The target was a DUF2508 family protein from an unclassified member of the Lachnospiraceae, and the sequence used may be one domain of it. Its binding site was a largely helical surface of hydrophobic, polar and charged side chains. The binder was a nanobody, numbered here sequentially along its chain. All structures were computed models, and all binding outcomes were predictions drawn from them rather than measurements.

Target sequence: MIFSSRGKKEQALPCFQNDVRAELTELKQRMNEAYARLDYTTDPMLIDSCIYEINATSLRYEYLLGQLKKL

Starting nanobody: DVQLVESGGGLVQAGGSLRLSCAASGFISRILYMYWGRQAPGKGREWVSGIKVSSGKTAYASSVKGRFTISRDNAKNTLYLQMNNLKPEDTALYYCVKLALRLDEDGEDEILYFYWGQGTQVTVSS

In silico complex, binder last:
């Protein structure tokens, strides 16, 4: 895994693609965990927090997946 | 793209009732959770009431408990909100949301996805 510069540019190196795929897996885990908390929670503020977290992680997931497809 | 469409809003006097409906323009598979939110002028969004599809369990914000009832049509998962004993502070744009499992753009994994409505205005006059 080689990074020649920090994070400003999309890179075509195979190890960069694997790092993005690892992040996609992590984001999927985070959204599923937030949904699991939503299943247990009855407090309105905590429900809102779970909803915002799921939405944010889902949007980032789709963004990164779209970037990977451009490579 | 499937769109959610709310209906049933309007102007009502304090103490009155309204029934909101939320329909989808197409089929949404694997719906897990559905809820109503509201946004009053100059304020942030507020979760109002939700229903967990698998269990049918419902929950309500303390400000509406005992006055509002969430329900659904099991066949189509059309979402409803019966609002009784309405107060001026209930004035807001009411929107529905459905959370579903959906295949990602690559078609390889399922992820959680929100479908949003644009909302229906509820105005409660004193």
């Amino acid at each position: 895994m080689i990074f020649s510069s920090r994070g400003k540019k999309e890179q075509a190196l195979p190890c960069f693609q694997n790092d993005v795929r690892a992040e996609l897996t992590e984001l999927k885990q985070r959204m599923n965990e937030a949904y699991a908390r939503l299943d247990y929670t009855t407090d309105p503020m905590l429900i809102d927090s779970c909803i915002y977290e799921i939405n944010a992680t889902s949007l980032r997931y789709e963004y990164l997946l779209g970037q990977l497809k451009k490579l | 793209d499937v769109q959610l469409v709310e209906s049933g809003g309007g102007l009502v006097q304090a103490g009155g009732s309204l029934r909101l409906s939320c329909a989808a323009s197409g089929f949404i598979s694997r719906i897990l959770y559905m809820y109503w939110g509201r946004q009053a002028p100059g304020k942030g969004r507020e979760w109002v009431s939700g229903i967990k599809v698998s269990s049918g369990k419902t929950a309500y914000a303390s400000s509406v408990k005992g006055r509002f009832t969430i329900s659904r049509d099991n066949a189509k998962n059309t979402l409803y909100l019966q609002m009784n004993n309405l107060k001026p502070e209930d004035t807001a744009l009411y929107y529905c949301v459905k959370l579903a499992l959906r295949l990602d753009e690559d078609g390889e994994d399922e992820i959680l996805y929100f479908y949003w409505g644009q909302g229906t205005q509820v105005t409660v006059s004193s």

In the starting model, the binder's CDR1 lay against target Y35, L38 and I51, its CDR2 met target D39, and its framework touched target P44 and I47. The long CDR3 covered a stretch of the target from K28 to K69.

The first mutant combined S54->N in CDR2 with F114->V in CDR3, and its predicted affinity came out ahead of the starting design's. Binder position 54 made no steady contact with either side chain. F114 had packed against target I51, I54 and N55, and the smaller valine kept the latter two. Binder W116 now reached target I51, while binder Y113 gained packing and a hydrogen bond with target E62. Removing the ring may have let its neighbors settle closer, although the two changes were not tested separately. Both were carried forward.

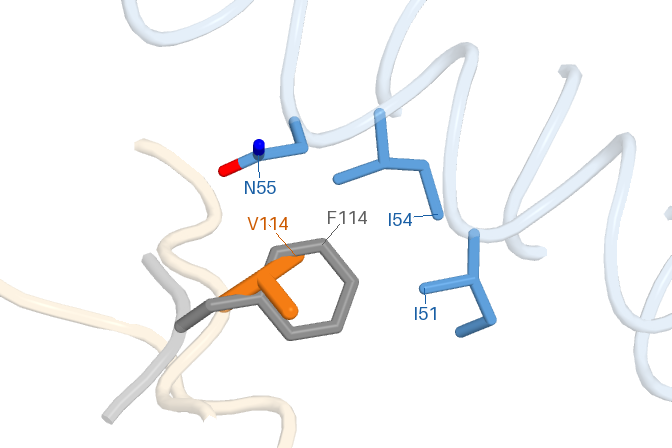
F114->V beside target I51, I54 and N55, with the old side chain in gray, the new one in orange and target residues in blue. Throughout, dashed lines are the polar contacts of just the one model drawn; the text goes by what most predictions agree on, which may be fewer bonds.

Carrying Y35->H in CDR1 and L101->I in CDR3, the binder was predicted to bind better than the best design so far. Its tyrosine had rested on target I51, whereas the histidine only grazed D48 and I51, and position 101 had no steady contact before or after. The gains lay elsewhere: binder Y33 packed on target I47, binder K52 hydrogen-bonded to the backbone of target T41, and binder R102 formed a salt bridge with target E62. These apparently outweighed the loss of binder Y113's contacts with E62 and of binder L112's backbone hydrogen bond to target S58. Both changes were kept.

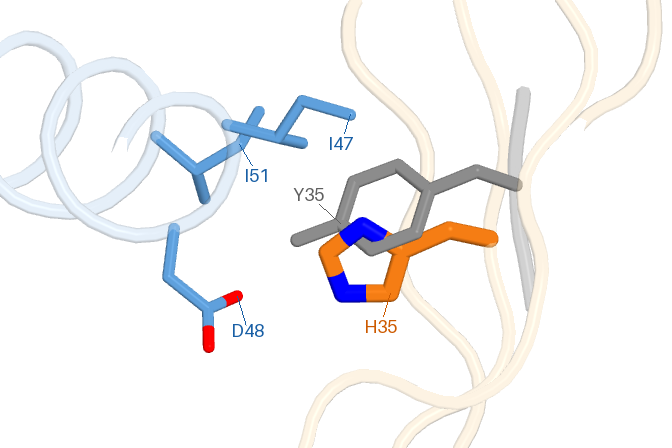
Y35->H near target I47, D48 and I51.

Introducing V97->W and Y113->Q into CDR3 greatly decreased the predicted affinity. The valine had only brushed target I51, and the tryptophan packed on both I51 and Y52, while the glutamine gave up a faint contact with target S58. Binder Y33, however, lost target I47 and I51, and binder K52 lost its bond to target T41. The large ring may have won its contacts by displacing more useful ones. The pair was discarded.

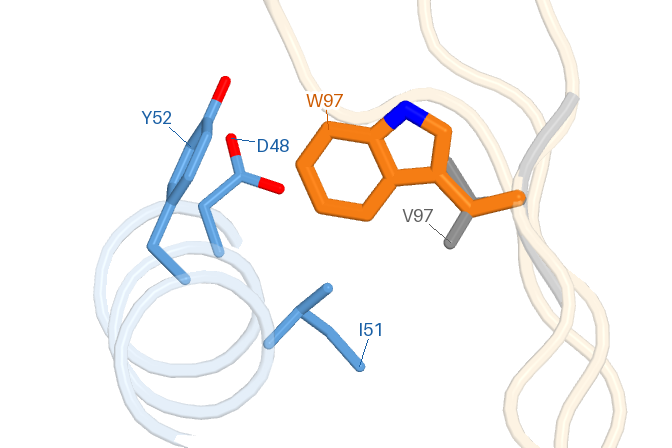
V97->W with target D48, I51 and Y52.

With D106->Y and L112->D in CDR3, the computed affinity fell far behind that of the best design so far. Binder D106 had packed on target L65 and paired with K69, and binder L112 had lain against target M31, Y35 and I54. The mutant could not be placed reliably on the target, so its contacts were unknown. Putting a carboxylate into that hydrophobic patch was a plausible cause, since a charge is costly to strip of water.

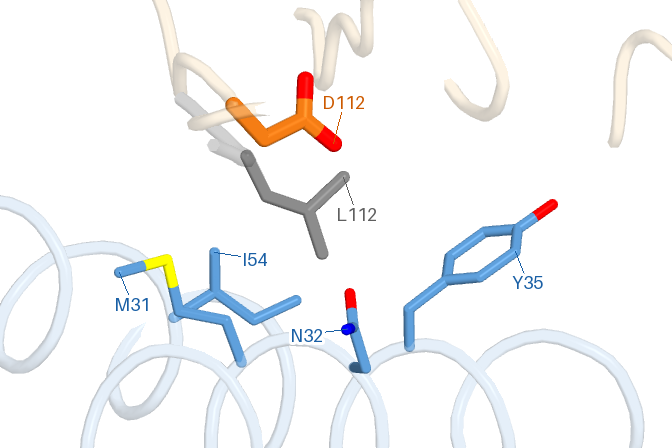
L112->D near target M31, N32, Y35 and I54, with the mutant superimposed on the earlier design's pose.

A binder bearing Y33->R in CDR1 and V97->T in CDR3 was expected to bind worse than the best design so far. Its Y33 had covered target L38, I47 and I51. The arginine kept L38, packed and hydrogen-bonded with target Y35, and formed a salt bridge with target D39, but it left both isoleucines. The threonine, like the valine, scarcely reached target I51. Binder K52 also traded its bonds to the target backbone for a salt bridge with D39. The new charge pairs apparently could not repay the lost packing and hydrogen bonds.

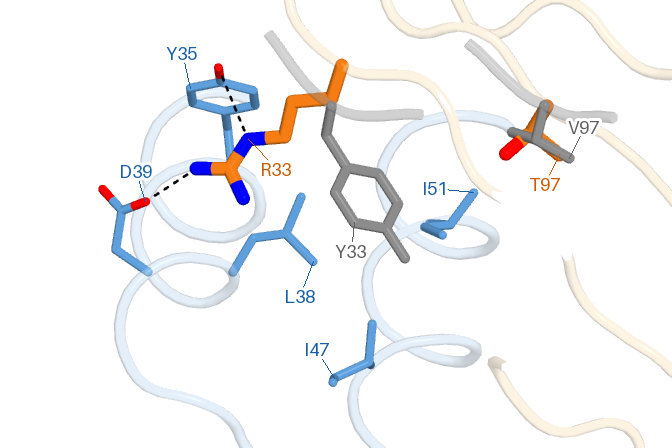
Y33->R and V97->T among target Y35, L38, D39, I47 and I51.

Making L32->F in CDR1 and N54->L in CDR2 sharply lowered the modeled affinity. The phenylalanine packed on target Y35 as the leucine had, and the new leucine at 54 skimmed the same ring. Binder L99 lost its hold on that tyrosine, suggesting crowding around it. Farther away, binder R102 lost its salt bridge with target E62, and binder W116 its hydrogen bond to target N55.

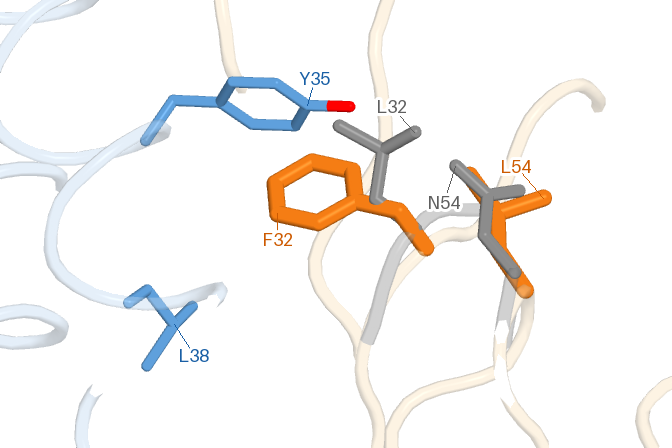
L32->F and N54->L beside target Y35 and L38.

The next mutant joined the reversion H35->Y in CDR1 to D104->V in CDR3, and its predicted affinity trailed that of the best design so far. The tyrosine regained its packing on target I51, but binder K52 lost its bond to target T41. Binder D104 had hydrogen-bonded to target Y61 and packed on Y61 and L65. Valine, which has no polar group to offer a tyrosine hydroxyl, made only glancing contact with either. Either change could have been responsible for the decline.

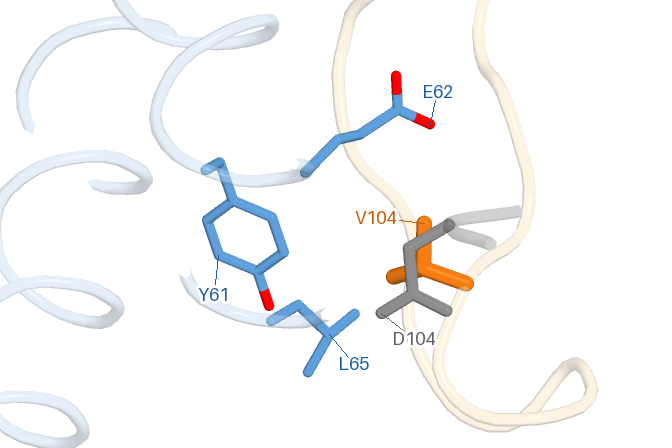
D104->V near target Y61, E62 and L65.

Carrying R102->K and V114->N in CDR3, the binder was predicted to bind less well than the best design so far. The lysine preserved the salt bridge with target E62. The asparagine hydrogen-bonded to the backbone of target I51 but gave up the valine's packing on target I54 and N55. This pointed to a preference for a nonpolar side chain at 114, though the lysine may also have contributed.

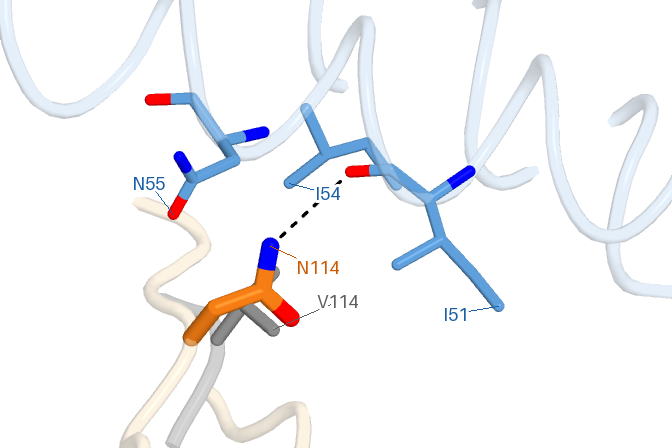
V114->N beside target I51, I54 and N55.

Introducing K52->L in CDR2 and I111->M in CDR3 cut the predicted affinity severely. Binder K52 had packed on target D39 and donated hydrogen bonds to the backbone of D39 and T41, which a leucine side chain cannot do. Binder I111 had fitted against target M31, Y61 and E62, and methionine was a more flexible substitute. No trustworthy pose emerged, so the loss of the lysine's bonds remained only a likely explanation.

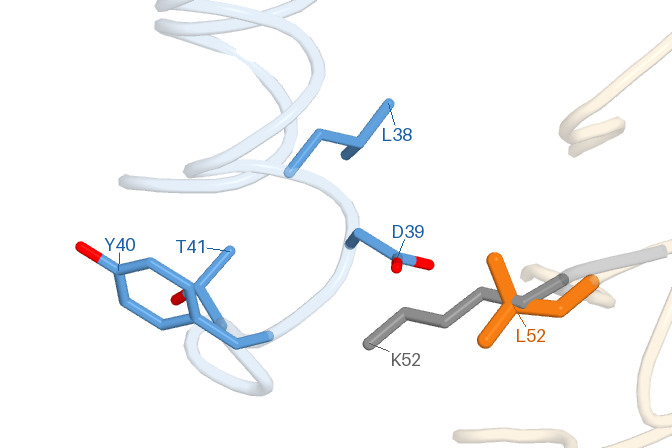
K52->L near target L38, D39, Y40 and T41, with the mutant superimposed on the earlier design's pose.

For K57->E in CDR2 together with D106->L in CDR3, the computed affinity came out ahead of the best design so far. The lysine had made no steady contact, and the glutamate lightly touched target T42. At 106, leucine gave up the salt bridge with target K69 but packed on both L65 and K69. A lysine has a long hydrocarbon stem, and covering it along with L65 may have been worth more than an exposed charge pair. The charge reversal at 57 may also have helped, and both changes were carried forward.

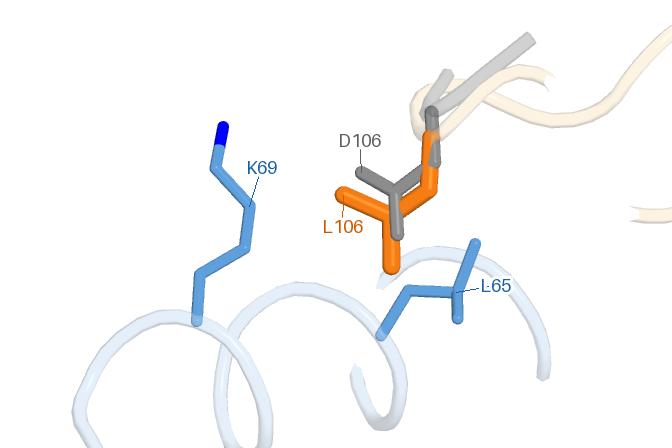
D106->L against target L65 and K69.

With D104->V and L112->P in CDR3, the binder was expected to bind worse than this new best design. The valine packed on target E62 and L65 but lacked the aspartate's hydrogen bond to Y61. The proline retained target M31 and I54 while losing Y35. Binder L106 also left target L65 and K69, suggesting a rearrangement of the loop for which a few new contacts did not compensate.

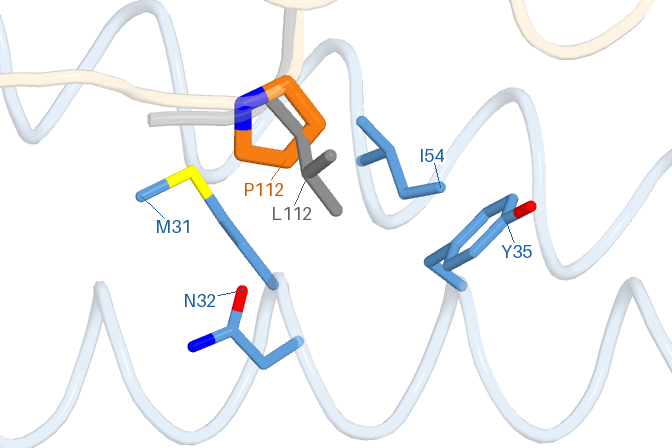
L112->P with target M31, N32, Y35 and I54.

Introducing N54->T in CDR2 and L99->G in CDR3 greatly reduced the modeled affinity. Binder L99 had bridged target Y35 and I54, whereas glycine, with no side chain, hardly touched Y35. The nanobody adopted a different pose, in which position 54, previously without a steady partner, packed and hydrogen-bonded with target E62. Those contacts probably reflected the loss of the original fit.

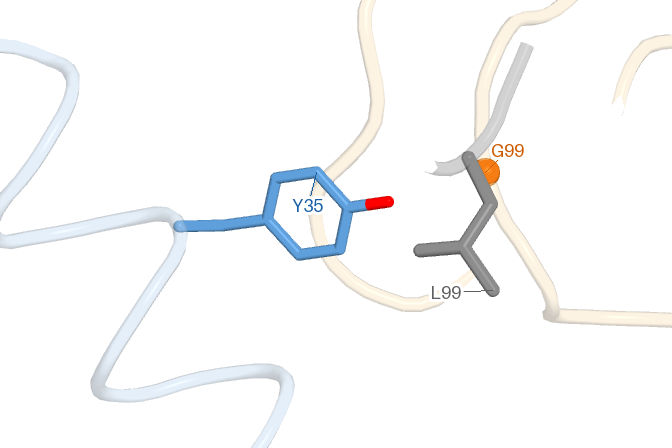
L99->G near target Y35, with the earlier binder superimposed on the new pose.

The predicted affinity of the mutant with L32->P in CDR1 and R102->Y in CDR3 lay far below that of the best design so far. The proline still packed on target Y35. Binder R102, by now only marginally in contact with target E62, gave way to a tyrosine with no steady partner. These small local differences did not explain so large a drop, but the pose shifted and binder W116 lost its packing and hydrogen bond with target N55. Proline's constraint on the backbone may have played a part.

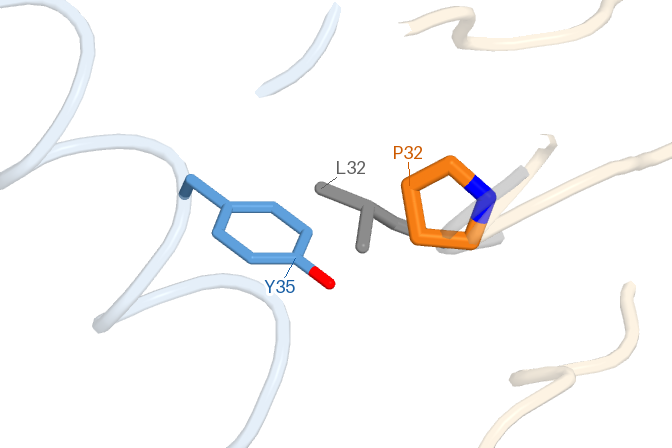
L32->P beside target Y35.

Carrying L99->I and I111->T in CDR3, the binder was predicted to bind far worse than the best design so far. At 99, isoleucine kept target Y35 but exchanged I54 for I51, and binder Y33 lost target I47. Binder I111 had packed on target K28, M31, Y61 and E62, of which the smaller, more polar threonine retained only M31 and Y61. Shape, as well as hydrophobicity, seemed to matter.

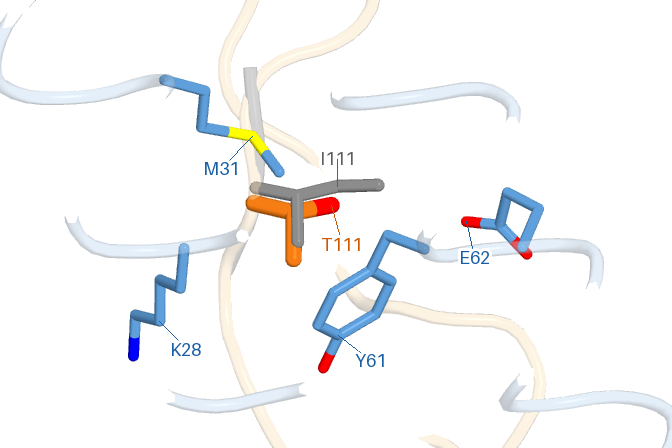
I111->T among target K28, M31, Y61 and E62.

Introducing E57->I in CDR2 and L99->P in CDR3 decreased the computed affinity by a wide margin. Binder E57 had only grazed target T42, while binder L99 had packed on target Y35 and I54. Modeling gave no dependable pose for the mutant. The proline was the likelier cause, because it both shortened a packed side chain and restricted the backbone.

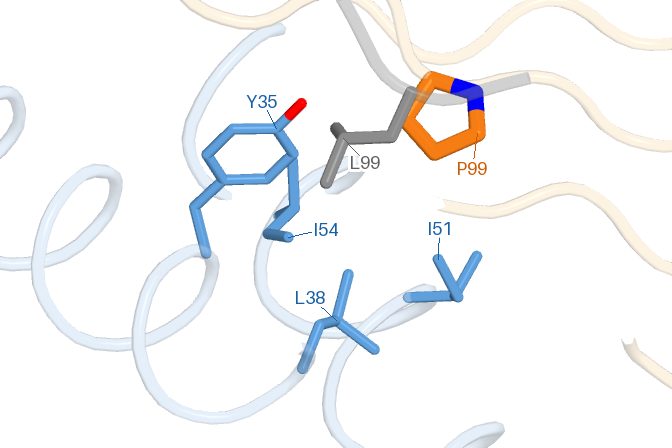
L99->P near target Y35, L38, I51 and I54.

With N54->D in CDR2 and L112->S in CDR3, the predicted affinity came out behind that of the best design so far. Binder position 54 remained without a steady contact. The serine kept target M31 but lost the leucine's packing on target Y35 and I54, while binder V114 picked up target I51. Serine was probably too small and polar to cover the patch.

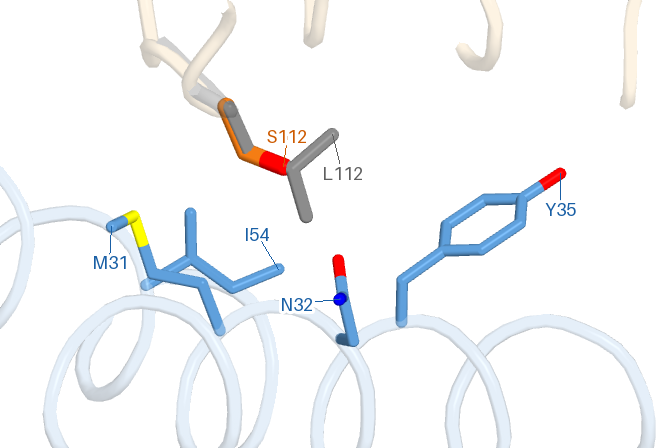
L112->S with target M31, N32, Y35 and I54.

A binder bearing E57->N in CDR2 and L99->N in CDR3 was expected to bind much worse than the best design so far. Position 57 lost its light touch on target T42. The asparagine at 99, close to leucine in size but polar, left target Y35 and only brushed I54 and N55. Binder Y33 also lost target I47, binder W47 lost target P44, and binder K52 lost its bond to the backbone of target D39. A poor fit at 99 may have unsettled much of the interface.

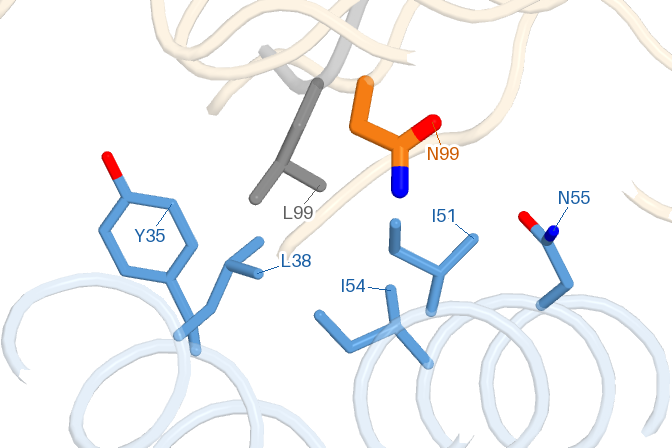
L99->N among target Y35, L38, I51, I54 and N55.

The best design overall therefore carried Y35->H, S54->N, K57->E, L101->I, D106->L and F114->V. Its interface was modeled with confidence, and it was predicted to bind far better than the starting nanobody.

Final nanobody: DVQLVESGGGLVQAGGSLRLSCAASGFISRILYMHWGRQAPGKGREWVSGIKVNSGETAYASSVKGRFTISRDNAKNTLYLQMNNLKPEDTALYYCVKLAIRLDELGEDEILYVYWGQGTQVTVSS

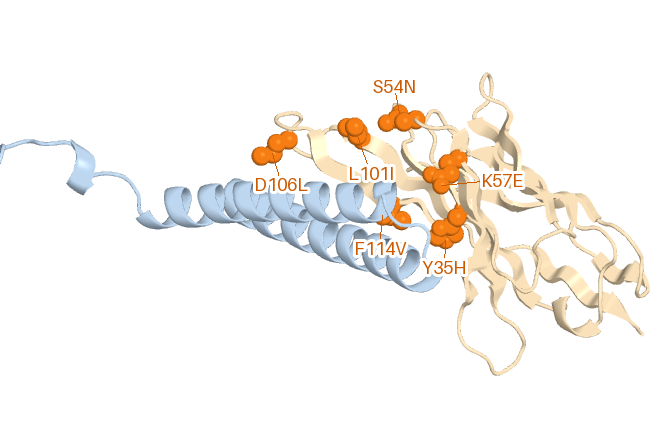
The final complex, with the target in pale blue, the binder in pale orange and the side chains that differ from the start as orange spheres.

Because the changes came in pairs, preferences at single positions remained inferences. The predictions favored a closely fitted hydrophobic core, with binder L99 and L112 on target Y35 and I54, binder L112 and I111 on target M31, and binder L32 on target Y35. Every mutant that replaced one of these binder residues fared worse. Around them, the favored design placed an aromatic Y33 over target L38, I47 and I51, a small nonpolar V114 on target I54 and N55, and a leucine at 106 on target L65 and K69, with framework W47 and W116 adding further packing.

The favored polar contacts joined binder K52 to the backbone of target D39 and T41, binder D104 to target Y61, and binder W116 to target N55, while binder E108 and D109 formed salt bridges with target R21 and K28. The predictions argued against polar residues, glycine or proline in the core, against added bulk at binder positions 32 and 97, and against gaining a salt bridge or hydrogen bond at the expense of established hydrophobic packing.